A nanobody against a Marinicella PaaI-like thioesterase

The starting design is a nanobody that lays its three CDR loops and part of its framework against a mostly helical surface of the target, an acyl-coenzyme A thioesterase PaaI-like protein from Marinicella. All structures and effects described here come from computation, not from experiment. Residues are numbered sequentially along each chain, without an antibody scheme.

Target sequence: MTQSKAAAGQRLYHYWQKLHNKPLGPWLFNKILALHVPYSGSIKAQVKLLEPGRCEVLLPYRRANTNHLNSVHALATANLGEMAGGLAMLTGLGDTVRGIVTRIDTEYLKKARGNLIAKADVAIPTVTEDKTEYRVRTHIFDADGDEVTRVTVTWLLSPTQ

Starting design: EVQLVESGGGLVQAGGSLRLFCAASGFTLSRYFTAWLRQAPGKRREWVALIAPDGDIAYADSVKDRFTISRDNAKNTVSLQMNSLKPEDTAIYFCARFSISEPPLWGQGTQVTVSS

Co-folded model of the target and the binder:
């Protein structure tokens, strides 16, 4: 029997806790995530750390994610930031809050070459009213440790009752 | 009736090959993750191979390059081709299916014994 329905972030965090330290677990977790959100799955990002309020996601270099100049495409980095920030926030909010994205702002600070890592560290808001705006920032770094992209996602959050 | 039935196990000499089959009835196998697991005497059950709904595959390091998982959607089966078998591959092999929303369904298991 399936468990009672919970917010997507809470269920994904449960799977992370069960899987991340097992031999095939990280592959399975990232495949589950990719099948749950197929568009985000298309960039082949790999969650490396997930905790309430914190997420790190590796984006391995892939030609399919590049622009015509062999840099990682601007939309792939925006998706990476949205993914990392969203996972960090939603795993901290649990099943009592739902949200939708209403805005994505992306700053491009350096050409994005090679493997990238997104890091999100999010203060978890208390949501008591419908349609509460909350902004989540994610920082994306290259292998040299330089920030290449900064993604700010505006969420509209509501209690689920 | 929803079930998984494994077959193809047996006794084989080291270096030999076996092909295991997992037949599903009562549901469409390709909508689920399907796994082969094994359990040797006195040891914990370990994952051997996985196939995702979209066809992506993962193997345990100990069987990589020797074992091949495949799915036949028309026959609603998953198979495990096991080559270059070693005595340490001796175990009961289980087929399981699962998804995000459903707990695992297990087959009864099939014994594979590899003699030296």
């Amino acid at each position: 029997m399936t468990q009672s329905k919970a917010a997507a972030g809470q269920r994904l965090y449960h799977y992370w806790q069960k899987l991340h330290n097992k031999p095939l677990g990280p592959w399975l977790f990232n495949k589950i995530l990719a099948l749950h959100v197929p568009y985000s799955g298309s960039i082949k990002a790999q969650v490396k750390l997930l905790e309430p309020g914190r997420c790190e996601v590796l984006l391995p270099y892939r030609r399919a994610n590049t622009n015509h100049l062999n840099s990682v495409h601007a939309l792939a980095t925006a998706n990476l930031g949205e993914m990392a920030g969203g996972l960090a926030m939603l795993t901290g909010l649990g099943d009592t809050v739902r949200g939708i994205v209403t805005r994505i702002d992306t700053e491009y600070l350096k050409k994005a070459r090679g493997n990238l890592i997104a890091k999100a560290d999010v203060a978890i808001p208390t949501v008591t009213e419908d349609k509460t705006e909350y902004r989540v920032r994610t920082h994306i770094f290259d292998a040299d440790g330089d920030e290449v992209t900064r993604v700010t996602v505006t969420w509209l959050l509501s209690p689920t009752q | 009736e929803v079930q998984l039935v494994e077959s193809g196990g047996g006794l084989v000499q080291a270096g030999g090959s076996l092909r295991l089959f997992c037949a599903a009835s009562g549901f469409t196998l390709s909508r689920y993750f399907t796994a082969w697991l094994r359990q040797a005497p006195g040891k914990r059950r370990e994952w051997v191979a996985l196939i995702a709904p979209d066809g992506d595959i993962a193997y345990a390091d100990s069987v990589k390059d020797r074992f091949t998982i495949s799915r036949d959607n028309a026959k609603n089966t998953v198979s495990l081709q096991m080559n270059s078998l070693k005595p340490e591959d001796t175990a009961i092999y289980f087929c399981a299916r699962f998804s995000i929303s459903e707990p695992p369904l297990w087959g009864q298991g099939t014994q594979v014994t590899v003699s030296s």

In CDR1, Phe33 rests on the target's Leu28, Lys31, Ile32 and Leu35. The binder's Trp47, Leu50 and Ala58 together cover target Leu24, Trp27 and Leu28. In CDR2, Ala52 meets target Lys31, Pro53 meets target Leu35, and Asp54 and Asp56 form salt bridges with that same lysine. In CDR3, Phe98 lies against target Leu28, while Ile100 touches target Tyr15 and Ile32 and has a backbone hydrogen bond to the tyrosine. Each variant is made from, and compared with, the best design so far, called the incumbent.

The first variant combines I57T and S99I, and is predicted to be neutral. Binder residue 57 only grazes target Trp27, whether it is isoleucine or threonine, and residue 99 gives up a faint contact with target Tyr15. Elsewhere, Phe33 gains contact with target Trp27 and Ile100 loses its hydrogen bond, changes that may offset each other. The starting design remains the incumbent.

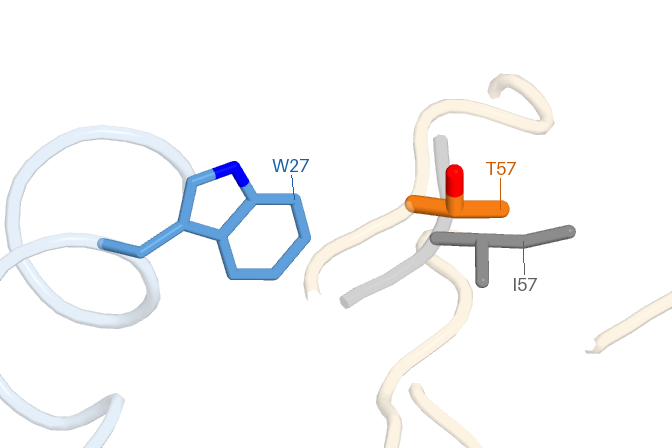
I57T is shown beside target Trp27, with the old side chain in gray, the new one in orange and the target in blue. Here and below, any dashes link polar atoms that lie close in one sampled model; the discussion ignores those that don't recur across predictions.

With D56E, Y59F and P103A, the predicted effect is strongly negative. The variant cannot be placed reliably on the target, so its contacts are unknown. Of the replaced residues, only Asp56 is firmly engaged in the incumbent. Glutamate keeps the charge but is longer, which might spoil the salt bridge to target Lys31, though the other replacements cannot be cleared.

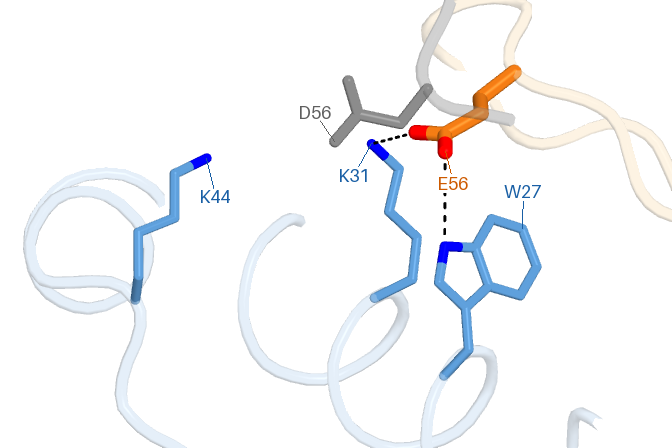
D56E is shown with target Trp27, Lys31 and Lys44.

The pair A58M and P103Y is predicted to be very harmful, and again no dependable binding mode emerges. The binder's Pro103 has no lasting contact to lose, whereas its small Ala58 sits against target Trp27. There may be too little room there for methionine.

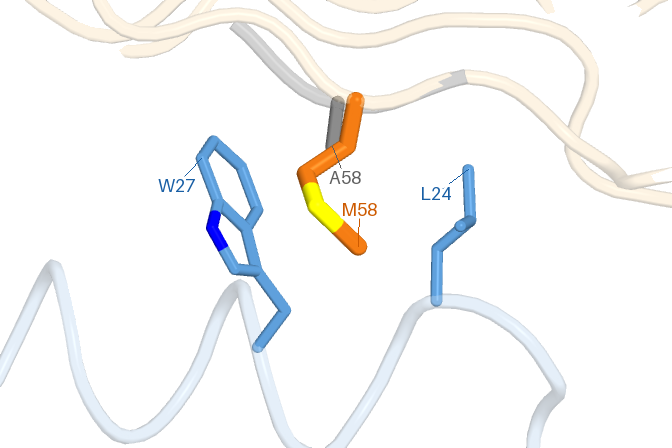
A58M is shown with target Leu24 and Trp27.

Next come L50W, Y59N and S99E, together predicted to be highly deleterious. The binder finds no settled position. In the incumbent, Tyr59 and Ser99 are peripheral, but Leu50 fits against target Leu24 and Trp27. Crowding by the much larger tryptophan is one plausible cause.

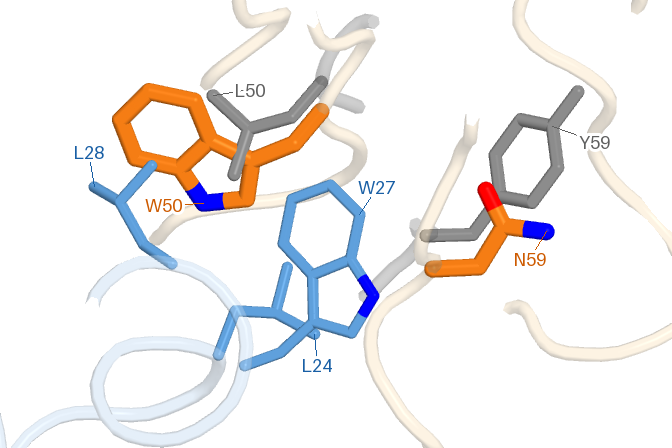
L50W and Y59N are shown with target Leu24, Trp27 and Leu28.

For F33E, A52H and I100K, the predicted effect is sharply negative, with no trustworthy model of the complex. Charges replace the binder's Phe33 and Ile100, which both cover hydrophobic surface around target Ile32, and burying a charge is generally costly. Histidine also adds bulk where Ala52 meets target Lys31. Any of these could contribute.

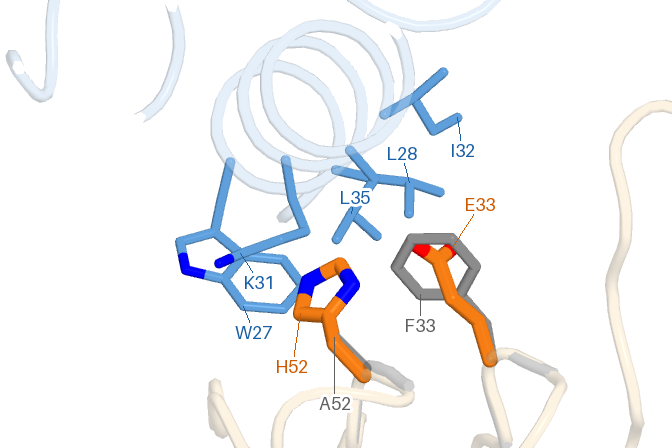
F33E and A52H are laid onto the incumbent's pose, with target Trp27, Leu28, Lys31, Ile32 and Leu35.

A variant carrying F33A, L50S and I57R is predicted to be very harmful. Its placement is uncertain, but shrinking the binder's Phe33 and Leu50 probably removes much of the nonpolar cover from the target stretch between Leu24 and Leu35.

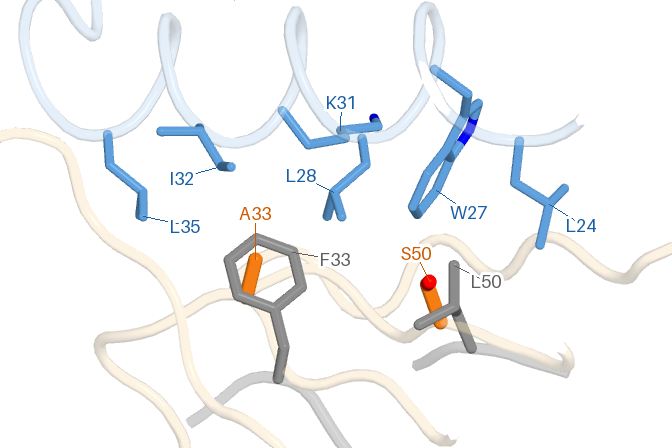
F33A and L50S are shown with target Leu24, Trp27, Leu28, Lys31, Ile32 and Leu35.

The replacements F33Y, Y59N and I100P are predicted to be strongly deleterious, and yield no reliable complex. Tyrosine brings a hydroxyl to a largely nonpolar contact, while proline restricts the CDR3 backbone where it bonds to target Tyr15. Their effects cannot be separated, and the starting design is still the incumbent.

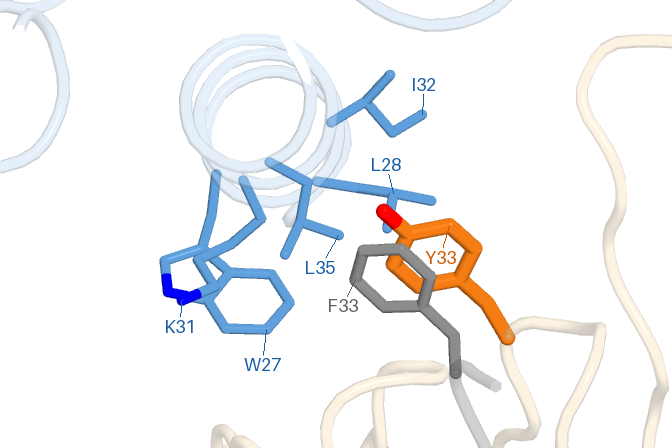
F33Y is shown with target Trp27, Leu28, Lys31, Ile32 and Leu35.

When Y59P is paired with F98Y, the predicted effect is positive. The contacts do not explain why: binder residue 59 still just brushes target Leu24, and Tyr98 rests on target Leu28 as the phenylalanine does. Both replacements pass into the new incumbent.

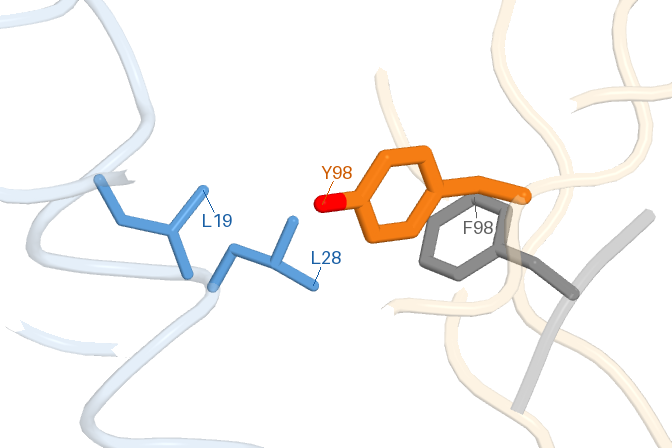
F98Y is shown with target Leu19 and Leu28.

Adding S101K and P103Y is predicted to be very harmful. The old residues hardly engage the target, whereas Lys101 makes a backbone hydrogen bond to target Arg11 and Tyr103 lies against target Ala6, Arg11 and His14. The binder's Ser99 and Ile100 also gain backbone hydrogen bonds, and Ile100 trades packing on target Tyr15 for Leu12. CDR3 appears to sit differently, but these gains do not account for the decline. More contacts need not mean a better design, and the incumbent stays.

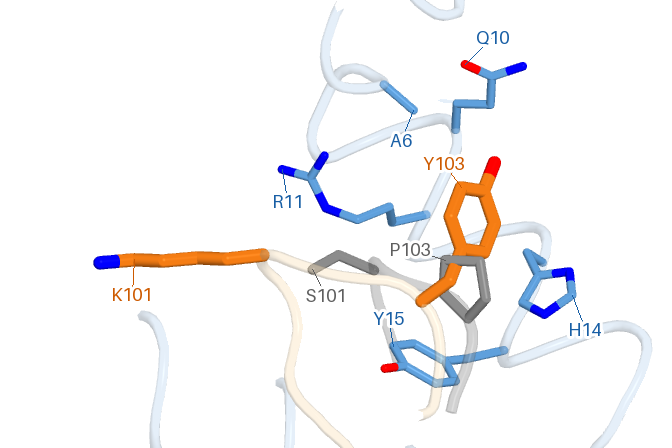
P103Y and S101K are shown with the old binder laid onto the new pose, near target Ala6, Gln10, Arg11, His14 and Tyr15.

The combination of F33I, P53D and P103Y is predicted to be beneficial. Ile33 lets go of target Trp27, which Phe33 touches in the incumbent, but keeps Leu28, Lys31, Ile32 and Leu35, suggesting that this patch needs hydrophobic bulk but not a ring. Asp53 meets target Leu35 as the proline does, and Tyr103 now only skims target Tyr15. Elsewhere, Asp54 exchanges its contact with target Leu35 for a salt bridge to Lys44, Ala52 reaches target Trp27, and Ser99 gains a backbone hydrogen bond to target Tyr15. No single replacement can take the credit, and all three are carried forward.

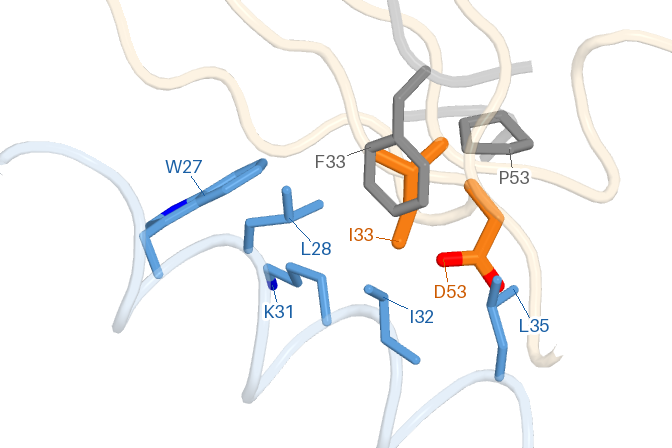
F33I and P53D are shown with target Trp27, Leu28, Lys31, Ile32 and Leu35.

Within CDR3, S99G, I100F and S101K are together predicted to be helpful. In the incumbent, Ile100 leans on target His36 and has a backbone hydrogen bond to Arg11. Phe100 spreads across target Ala8, Arg11, Leu12, Ile32 and His36, and its backbone bond goes to Tyr15. The larger ring plausibly fills the space between these helical segments better. Gly99 preserves the backbone bond to target Tyr15, Lys101 stays as marginal to target Arg11 as the serine, and Tyr103 picks up target Gln3. This variant becomes the incumbent. It includes both S101K and P103Y, the pair rejected earlier, so their effect evidently depends on context.

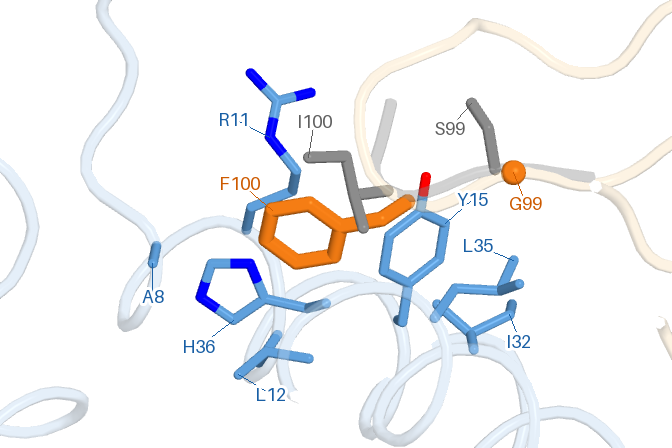
I100F and S99G are shown with target Ala8, Arg11, Leu12, Tyr15, Ile32, Leu35 and His36.

D56P with A58G has a strongly negative predicted effect, leaving no credible docking arrangement. Proline cannot supply the salt bridges that Asp56 now makes with target Lys31 and Lys44, and glycine lacks the methyl group that Ala58 sets against target Trp27. Both may also disturb the CDR2 backbone. Neither is kept.

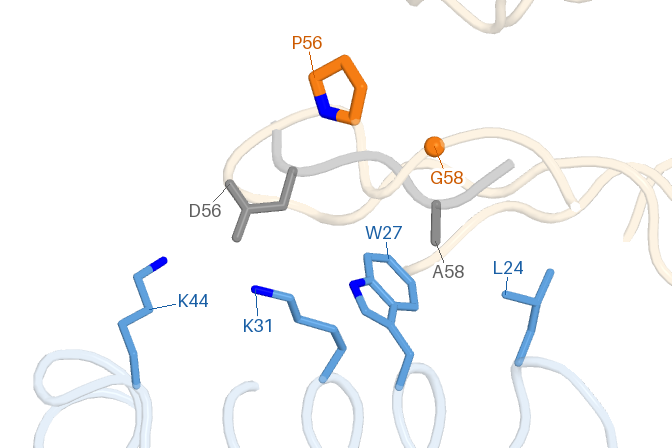
D56P and A58G are laid onto the incumbent's pose, with target Leu24, Trp27, Lys31 and Lys44.

The variant with A52M and G99W is predicted to be highly deleterious, and its position on the target is unresolved. In the incumbent, Ala52 nestles against target Trp27 and Lys31, and Gly99 approaches target Tyr15 through its backbone. One or both sites probably lack space for a large side chain.

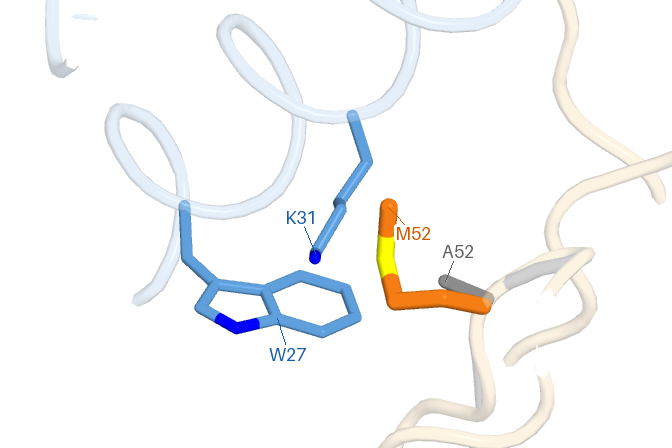
A52M is laid onto the incumbent's pose, with target Trp27 and Lys31.

Y32F, I51L and F100L are together predicted to be harmful. Binder residues 32 and 51 remain at the fringe of the interface. Leu100 keeps the phenylalanine's partners and also packs against target Tyr15, but its backbone bond moves to Arg11. Meanwhile Ile33 loses target Leu35, Asp56 loses its salt bridge to target Lys44, and Tyr103 loses target Gln3. Leucine may fill the site while seating the whole binder less well. The incumbent is unchanged.

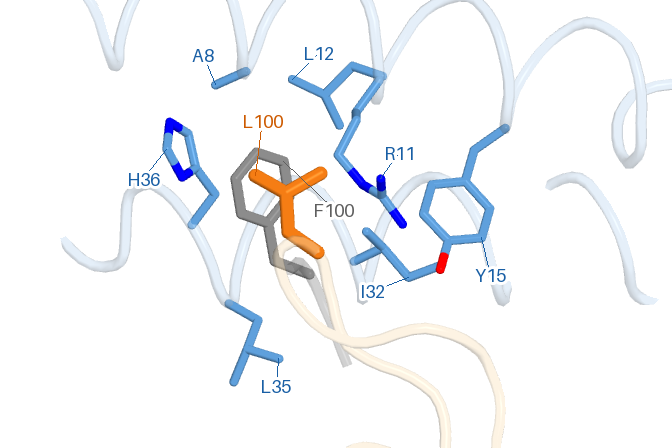
F100L is shown with target Ala8, Arg11, Leu12, Tyr15, Ile32, Leu35 and His36.

For Y98F, G99S and F100S, the predicted effect is strongly negative. Phe98 keeps target Leu28 and adds Ile32, and Ser99 retains the backbone bond to target Tyr15. Ser100 touches target Leu35 and His36 and has a backbone bond to Arg11, but no longer reaches Ala8, Leu12 or Ile32. Although Glu102 gains a backbone bond to target Tyr15, the binder's Trp47, Asp56 and Tyr103 lose target Gly25, Lys44 and Gln3, respectively. Removing the ring at position 100 is the likeliest cause, though it is not tested alone.

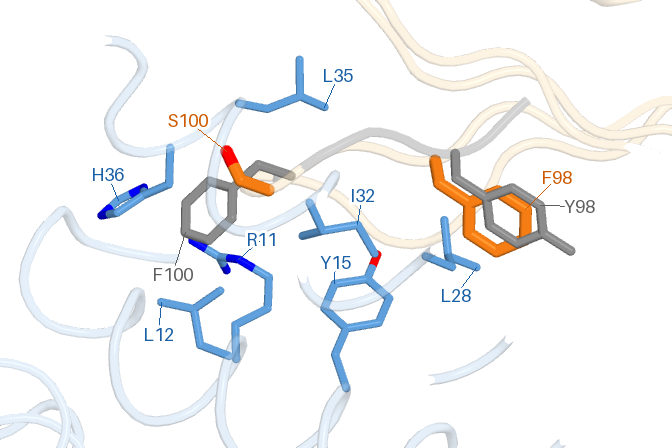
F100S and Y98F are shown with target Arg11, Leu12, Tyr15, Leu28, Ile32, Leu35 and His36.

The best design overall therefore carries F33I, P53D, Y59P, F98Y, S99G, I100F, S101K and P103Y. It is predicted to be far better than the start, and its interface is modelled with confidence.

Final design: EVQLVESGGGLVQAGGSLRLFCAASGFTLSRYITAWLRQAPGKRREWVALIADDGDIAPADSVKDRFTISRDNAKNTVSLQMNSLKPEDTAIYFCARYGFKEYPLWGQGTQVTVSS

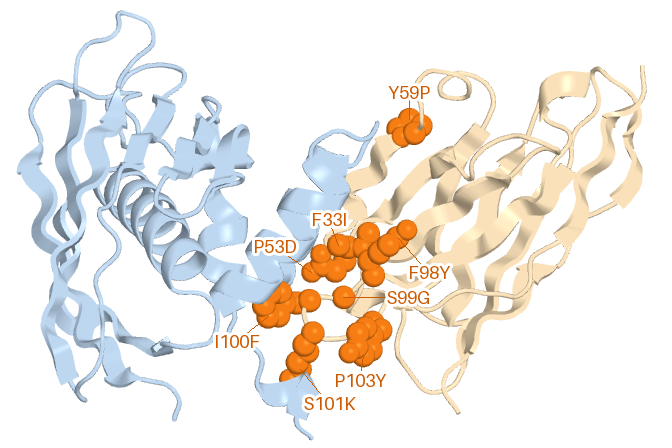
The whole final complex is shown with the target in pale blue, the binder in pale orange and the side chains that differ from the start as orange spheres.

Because the replacements all come in groups, the preferences of single positions are inferences. The predictions favor a binder that covers the target's hydrophobic stretch from Leu24 to Leu35 with nonpolar side chains such as Ile33, Trp47 and Leu50, supported by an aromatic residue at 98. They favor aspartates at binder positions 54 and 56, facing target Lys31 and Lys44. In CDR3, they favor phenylalanine at 100, reaching target Leu12, Ile32 and His36, beside a small residue at 99 whose backbone can bond to target Tyr15. Alanine suits binder positions 52 and 58, against target Trp27. The changes to avoid, on these predictions, are added bulk at 50, 52 or 58, tryptophan at 99, small or charged residues at 33 and 100, serine at 50, and proline at 56 or 100.